The target was a nitrogen-fixing NifU domain protein from Geobacteraceae, or possibly one domain of it. Its binding site spanned several strands, an adjoining loop and a helix near the C-terminus. The binder was a 113-residue nanobody, numbered here sequentially rather than by an antibody scheme. All structures and binding outcomes were computed, not measured.

Target sequence: MAELFSTKIWDHARNPRNRGFLKDADVLVQAGDPDKGDALLYLLKIEAEQVLDARFLARGSATAVAASSVATELAIGKSLDEVLAIRHGAIAAALGGLPEDKMHCCQMAVSALHAAVQQYRGTAEEADTRLATGLGARG

Starting nanobody: EVQLVESGGGVVQPGGSLRLSCVASRIPVSSLSLAWYRQTPGNQRDWLATILIFFEPVYADSVKGRFTVSRDNAKNTVYLQMNSLRPEDTALYYCRDMQYRYWGQGTLVTVSS

Computed backbone of the complex, before any changes:
Amino acid sequence: MAELFSTKIWDHARNPRNRGFLKDADVLVQAGDPDKGDALLYLLKIEAEQVLDARFLARGSATAVAASSVATELAIGKSLDEVLAIRHGAIAAALGGLPEDKMHCCQMAVSALHAAVQQYRGTAEEADTRLATGLGARG
Amino acid sequence: EVQLVESGGGVVQPGGSLRLSCVASRIPVSSLSLAWYRQTPGNQRDWLATILIFFEPVYADSVKGRFTVSRDNAKNTVYLQMNSLRPEDTALYYCRDMQYRYWGQGTLVTVSS
């Protein structure tokens, strides 16, 4: 039954939540390589250690789009520690399960979310100390 | 450690063209998504364009069709090609790295009528 997707997968693939560019993002991360499979860019807006908005760009399979749609929904409104606690099983469950050969899409989505949080935390204090113009700190 | 340096600003007549450069250090530009902004005195910075990895560049409506972003990996540089310049394009132009969130110091473009 590897070719059967749940109605939730088709809904998220055909009507993805949060797909698009986010110009005011605080962090952008990549996963995957378009020449080798699915490619993901996740963009997060973060304030006061919480994800205010999340968007994604994806080129690839229906399952990659669906996983990214769910991942952004799970991340929005969460603290950064809560985002780090998200596991691929939560995405898979929200999609009603996936074929085994497509589970890597949920793993890539979680890895991208976790990488975005780690990248944000690694640059936040350095960005504040580099105030060179009227743009100021990241807030 | 990552630094961005803009250059290529100057004085140009209306209708003219100018190419701005954003040179990155320590990180290959092929691995970066970079955005261009501009700012006039007393105003917030306006987003102009972003060159993305994997995907086509994105442009603000105000510059679409006149401005183009591109990469030169050998020079570790992202360019902003500005055509059909207008007096309202006069501003301080900045590049910003979307991954490490660094800003350059800016390069001034003056379009004199």

In the starting model, the nanobody's CDR2 lay against target Phe21 and the strands carrying Gln30, Leu41 and Leu57, while CDR3 met target Ala25, Asp26, Leu28 and the region from Tyr120 onward. Each round tested a mutation on the best design so far, called the reference.

## Round 1: R101E

Arg101, in CDR3, hydrogen-bonded to target Thr123 and the backbone of Asp26, and rested against Asp26 and Tyr120. R101E probably weakened predicted binding, and it was dropped.

Glutamate kept only a contact with Thr123. The nanobody shifted, breaking the backbone hydrogen bond between its Met98 and target Leu28. Arginine's long reach and hydrogen-bond donors likely suited this acidic spot better.

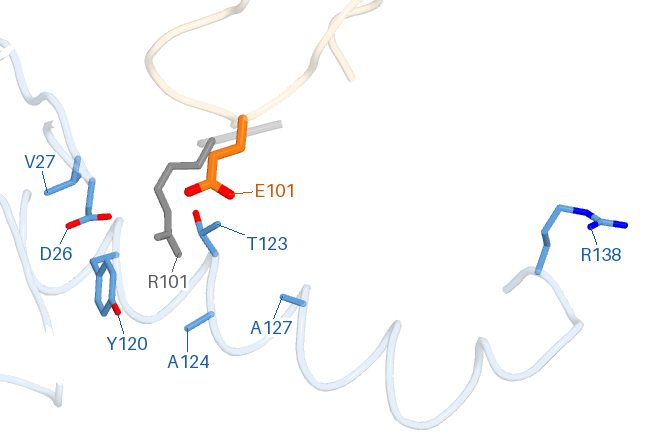
R101E is shown near target Asp26, Tyr120 and Thr123, with the old side chain gray, the new one orange and target residues blue. In every panel, a dashed line is a polar contact in that particular model; the text follows the consensus of the predictions, so the two can differ.

## Round 2: R101G

R101G removed the same side chain, which linked target Asp26 to Tyr120 and Thr123. Relative to the reference, predicted affinity was lowered.

Glycine only grazed target Arg138, and the nanobody moved again. Since glycine adds no charge, the earlier loss probably reflected arginine's missing contacts, and not just repulsion of glutamate.

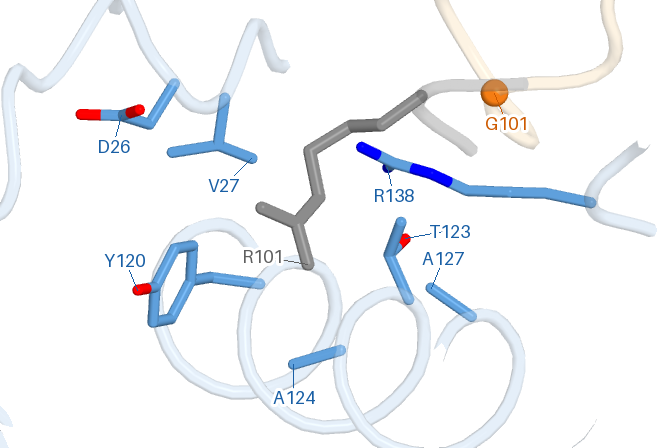
R101G is shown with target Asp26, Tyr120, Thr123 and Arg138.

## Round 3: F55G

Phe55, in CDR2, lay across target Leu41, Leu57, Ala58 and Arg59. The nanobody carrying F55G underperformed the reference in modelled binding.

Glycine scarcely reached Arg59. The nanobody's Phe54 moved toward the vacated surface but gave up its contact with target Gln30 and its backbone hydrogen bond to Arg59. This largely nonpolar patch apparently needed covering.

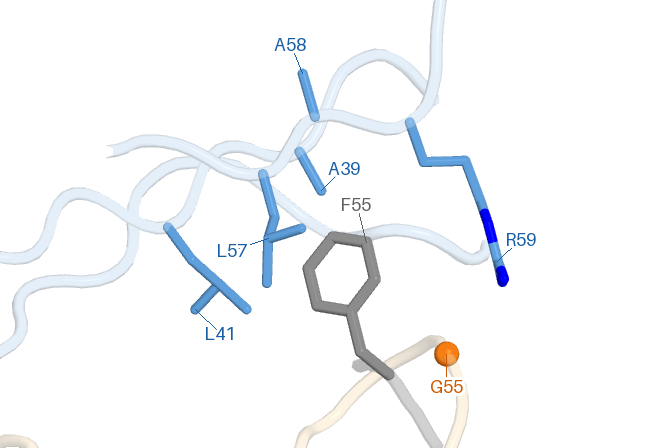
F55G is shown with target Leu41, Leu57, Ala58 and Arg59.

## Round 4: F55L

F55L put a smaller hydrophobic side chain on that patch around target Leu41 and Leu57. It appeared to leave predicted binding about the same, and the reference was kept.

Leucine contacted only Leu57, but the nanobody's Phe54 gained contacts with target Leu40 and Arg59, and its Tyr37 hydrogen-bonded to the backbone of target Lys23. These gains may have offset the missing ring.

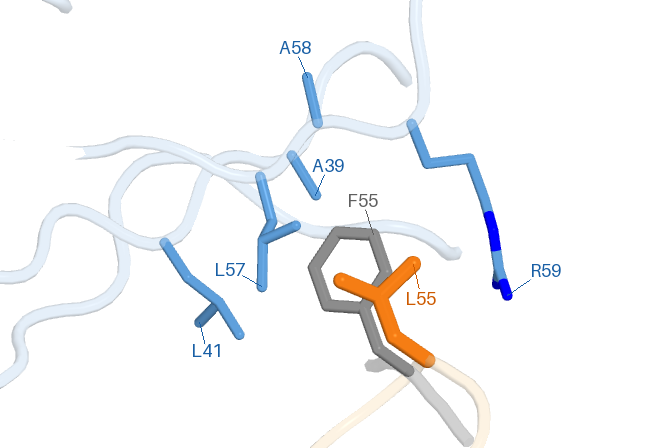
F55L is shown with target Leu41, Leu57 and Arg59.

## Round 5: R101Y

R101Y placed an aromatic ring where arginine had engaged target Asp26, Tyr120 and Thr123. The nanobody probably bound less tightly, according to the prediction.

Tyrosine found no stable partner, the nanobody shifted, and its Met98 lost the backbone bond to target Leu28. Bulk was apparently no substitute for a flexible, positively charged donor.

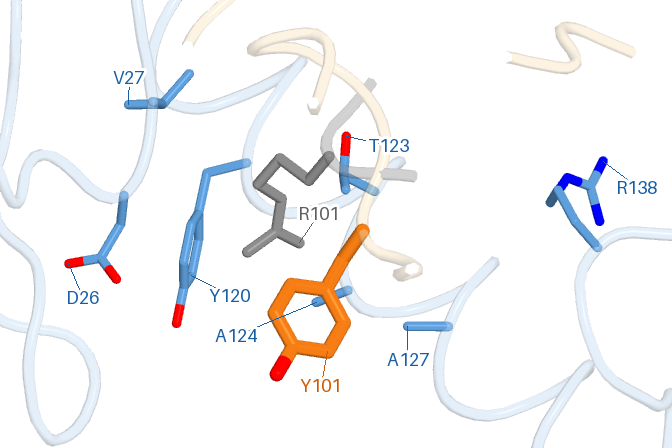
R101Y is shown with target Asp26, Tyr120 and Thr123.

## Round 6: Q99L

Gln99, in CDR3, only brushed target Val27, Leu28 and Gln119. With Q99L, computed affinity fell below that of the reference.

Leucine settled against Gln119, and its backbone hydrogen-bonded to target Thr123. However, the nanobody moved, loosening CDR2 from target Gln30 and Leu41 and breaking the bond from its Met98 to target Leu28. The local gain seemingly cost more elsewhere.

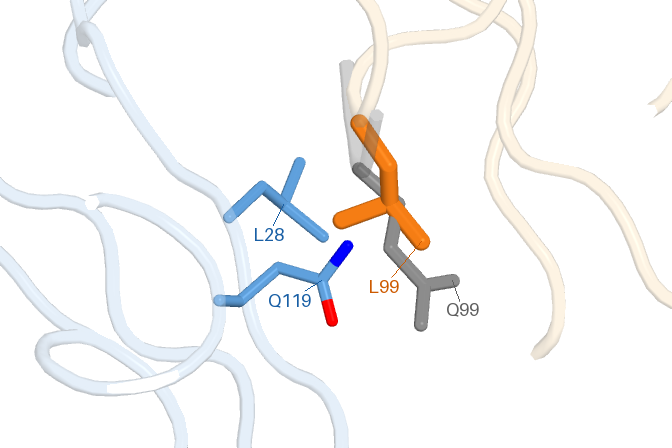
Q99L is shown with target Leu28 and Gln119.

## Round 7: L52Y

Leu52, in CDR2, sat against target Phe21 and Leu41. The L52Y design fell far short of the reference in predicted binding.

Tyrosine kept those partners and reached target Leu28, but the nanobody's Trp47 and Thr50 lost target Phe21, and its Ile53 lost Leu41. The larger ring probably held its neighbours away from the surface.

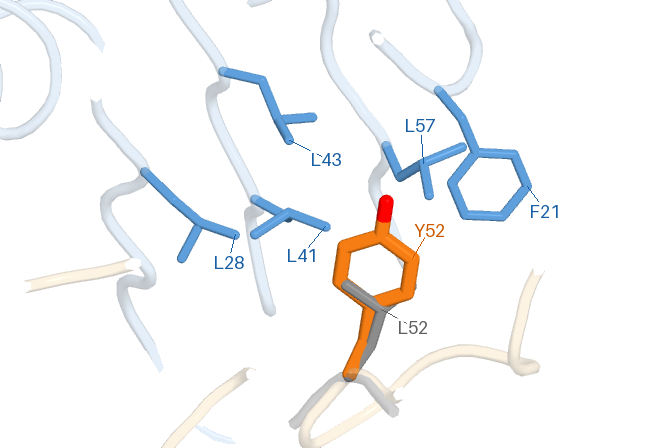
L52Y is shown with target Phe21, Leu28 and Leu41.

## Round 8: Y102R

Tyr102, in CDR3, hydrogen-bonded to target Glu126 and leaned on Arg130. Y102R appeared to improve predicted binding, and it was carried forward in a new reference.

Arginine formed a salt bridge with Glu126, and the nanobody's Arg101 added packing against target Thr123. The charge pairing likely outweighed the nearness of the positively charged Arg130.

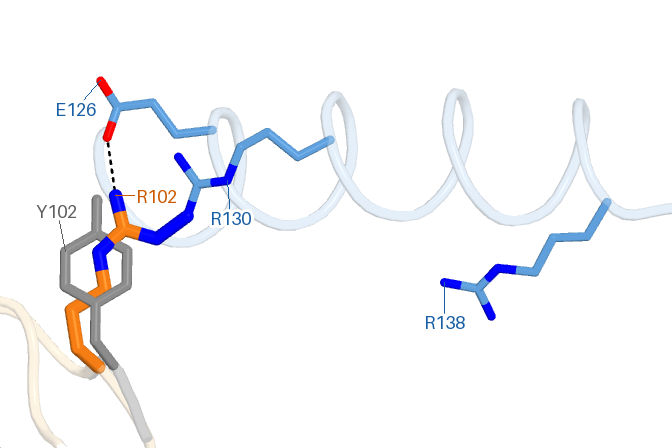
Y102R is shown with target Glu126 and Arg130.

## Round 9: F54W

Phe54, in CDR2, contacted target Gln30, Pro34, Ala39 and Leu41, and its backbone hydrogen-bonded to Arg59. F54W probably tightened modelled binding, and it joined Y102R in the reference.

Tryptophan preserved these interactions and extended to target Leu40, while the backbone of the nanobody's Ser31 gained a hydrogen bond to Gln30. The broader ring seemed to fill the available space more completely.

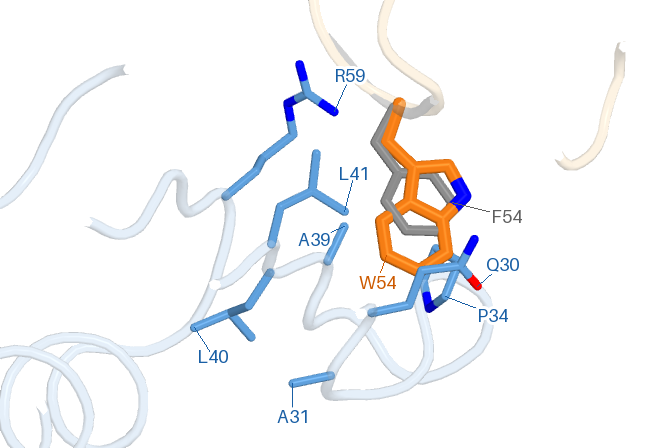
F54W is shown with target Gln30, Pro34, Ala39, Leu40, Leu41 and Arg59.

## Round 10: W54V

W54V shrank the side chain that now covered target Gln30, Pro34 and Ala39 to Leu41. Predicted affinity dropped relative to the reference.

Valine retained Pro34, Ala39 and the backbone bond to target Arg59, but lost Gln30, Leu40 and Leu41. The order of valine, phenylalanine and tryptophan suggested that this site rewarded a broad nonpolar surface.

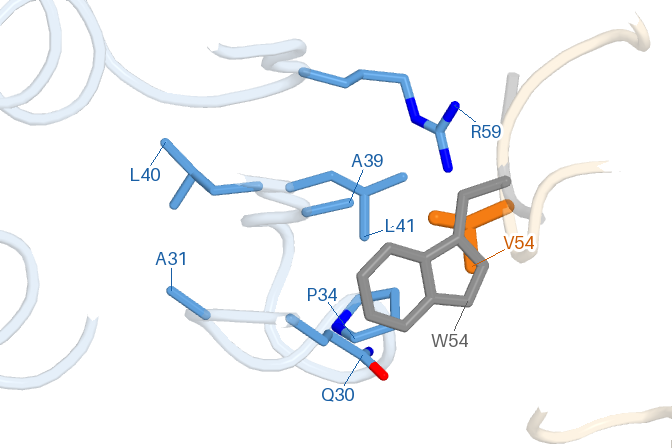
W54V is shown with target Gln30, Pro34, Ala39, Leu40 and Leu41.

## Round 11: F55Q

In this reference, the nanobody's Phe55 touched target Ala39 as well as Leu41, Leu57, Ala58 and Arg59. The design carrying F55Q did far worse in computed binding.

Glutamine only skimmed the leucines. The nanobody also lost hydrogen bonds from its Ser31 to target Gln30 and from its Arg96 to the backbone of target Ala25 and Asp26. A polar amide was probably poor cover for this greasy patch.

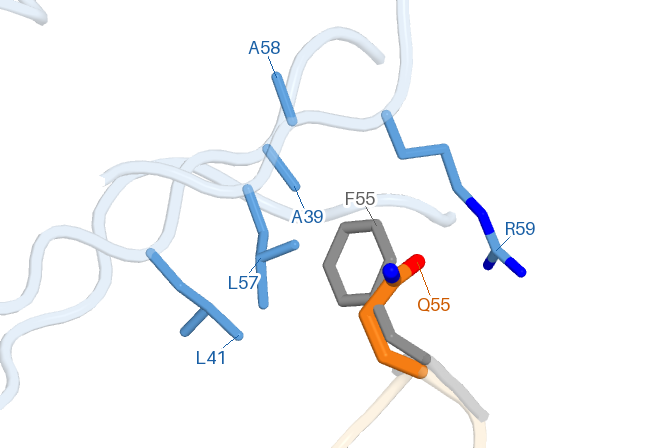
F55Q is shown with target Ala39, Leu41, Leu57 and Arg59.

## Round 12: T50R

Thr50, in CDR2, rested on target Phe21. T50R appeared to impair predicted binding severely.

Arginine still touched Phe21, but the nanobody was displaced, and its Leu52, Ser33 and Ser31 lost target Phe21, Leu28 and Gln30, respectively. There was likely too little room for a long, charged side chain.

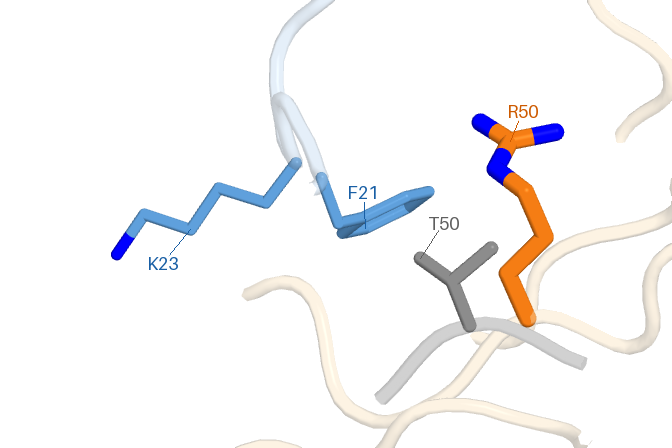
T50R is shown with target Phe21 and Lys23.

## Round 13: F55Y

F55Y added a hydroxyl to the ring lying on target Ala39, Leu41 and Leu57 to Arg59. It probably left the nanobody binding less tightly in the model.

Tyrosine contacted only Leu57, and the nanobody's Trp54 rearranged toward Ala58 and Arg59. The hydroxyl may have kept the ring from seating on the nonpolar surface, so aromatic character alone was not enough.

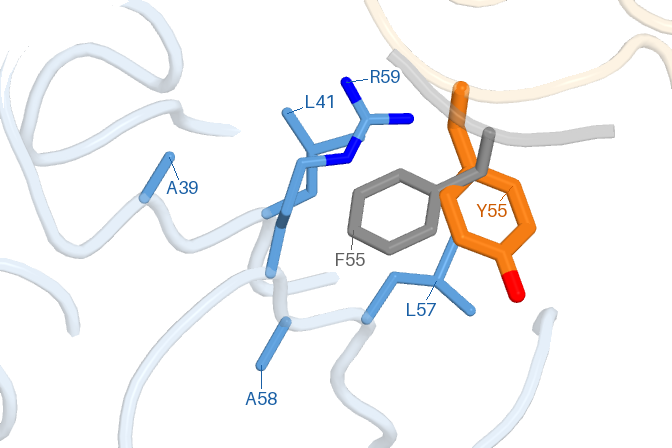
F55Y is shown with target Leu41, Leu57, Ala58 and Arg59.

## Round 14: S33D

Ser33, in CDR1, lay against target Leu28. With S33D, predicted affinity was lower than the reference's.

Aspartate kept Leu28 and hydrogen-bonded to target Gln30, yet the nanobody's Ile53 and Trp54 both lost target Leu41. The new bond probably could not repay that lost packing and the cost of placing a charge beside leucine.

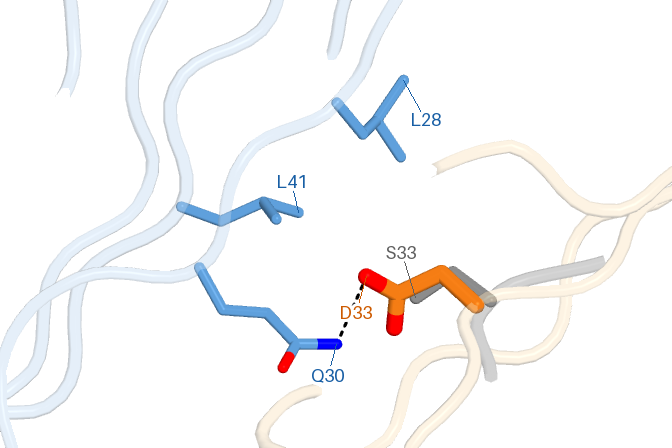
S33D is shown with target Leu28, Gln30 and Leu41.

## Round 15: S31R

Ser31, in CDR1, hydrogen-bonded to target Gln30 through its backbone. The S31R design roughly matched the reference in predicted binding and was not adopted.

Arginine kept that bond and added nothing. A backbone interaction can survive a very different side chain, and this one probably pointed into solvent.

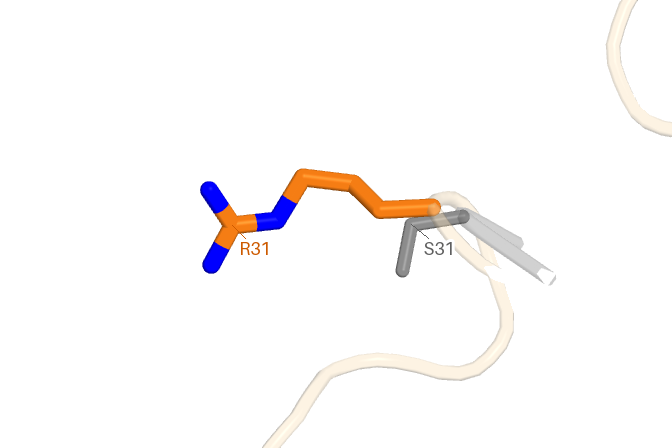
S31R is shown, with no target residue close enough to be drawn.

## Round 16: F55L

F55L was tried again, now alongside F54W and Y102R, with the original ring covering target Ala39, Leu41 and Leu57 to Arg59. This time it appeared to weaken predicted binding greatly.

Leucine again touched only Leu57, but the compensating contacts of round 4 did not appear. Instead, the nanobody's Ile53 lost target Leu41 and its Ser31 lost Gln30. Perhaps tryptophan next door adjusted less readily than phenylalanine had. A mutation tolerated in one background can be costly in another.

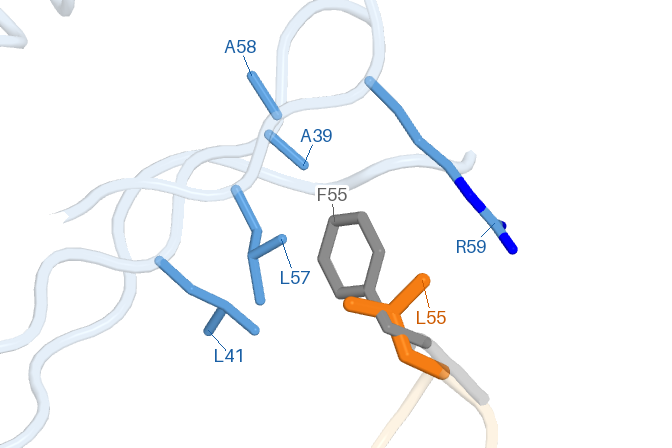
F55L is shown with target Ala39, Leu41, Leu57 and Arg59.

## Round 17: L52F

L52F offered a ring without a hydroxyl where leucine met target Phe21 and Leu41. It probably left modelled binding much weaker.

Like tyrosine, phenylalanine also reached target Leu28. The nanobody shifted, and its Ile53 and Trp54 lost target Leu41 and Leu40, respectively. Since both rings fared so poorly, bulk rather than polarity was the likely problem.

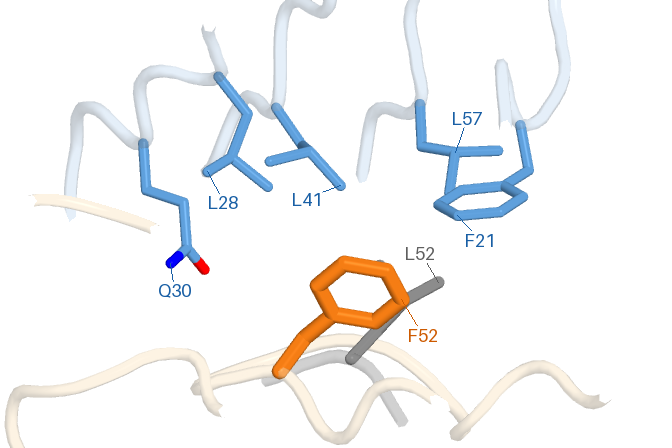
L52F is shown with target Phe21, Leu28 and Leu41.

## Round 18: V58H

Val58, in CDR2, contacted target Phe21. V58H raised predicted affinity relative to the reference, and it was kept.

Histidine stayed on Phe21, and the nanobody's framework residues Tyr37 and Trp47 gained contact with target Asp24. Its Glu1 no longer sat near the like-charged target Glu126, although its Arg102 also lost contact with that residue. The ring may have settled the framework against the target loop, but the contacts did not clearly explain the gain.

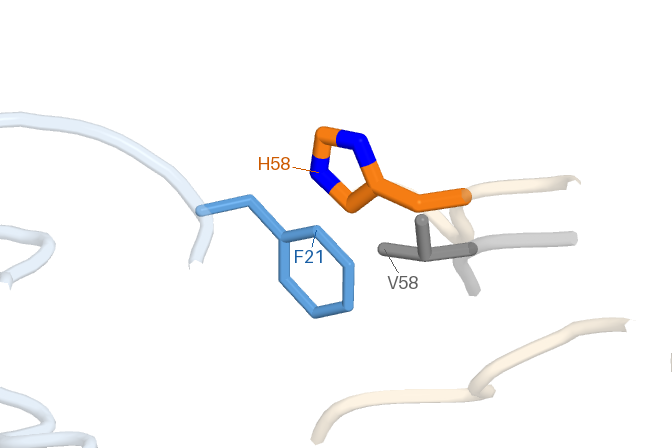
V58H is shown with target Phe21.

## What the predictions favor

The best design combined F54W, V58H and Y102R. It was predicted to bind far better than the starting nanobody, with a confidently modelled interface.

Final nanobody: EVQLVESGGGVVQPGGSLRLSCVASRIPVSSLSLAWYRQTPGNQRDWLATILIWFEPHYADSVKGRFTVSRDNAKNTVYLQMNSLRPEDTALYYCRDMQYRRWGQGTLVTVSS

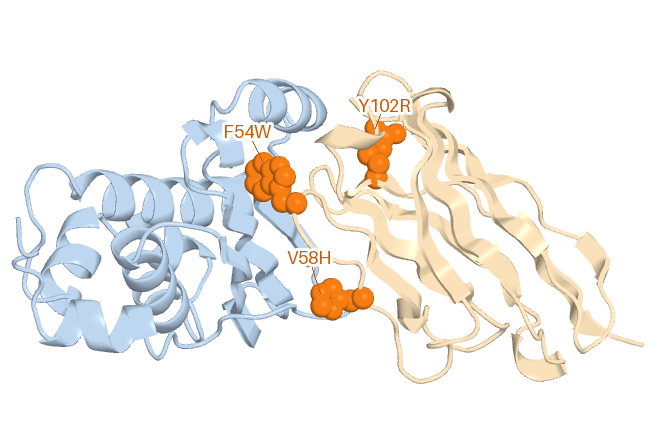
The whole final complex is shown with the target pale blue, the nanobody pale orange and the mutated side chains as orange spheres.

The predictions favored a closely fitted hydrophobic CDR2. Tryptophan at nanobody position 54 best covered target Gln30, Pro34 and Ala39 to Leu41. Beside it, Phe55 was the dependable choice for target Leu41 and Leu57 to Arg59, with leucine tolerated only in the starting background. Around target Phe21, the models preferred compact Thr50 and Leu52, with histidine at position 58.

In CDR3, the models favored Arg101, donating hydrogen bonds to the target backbone at Asp26 and, in the final design, Tyr120. Arg96 and Met98 also bonded to the target backbone from Ala25 to Leu28, though neither was mutated. Gln99 was preferred to leucine, and arginine to tyrosine at position 102, although its contact with target Glu126 did not persist. Position 31 contributed through its backbone and accepted arginine.

The changes to avoid, on these predictions, were rings at nanobody position 52, a long charged residue at 50, a small residue at 54, a tiny or polar one at 55, aspartate at 33 and replacement of Arg101. A new contact seldom helped when it pulled neighbouring residues off target Phe21, Leu28 or Leu41.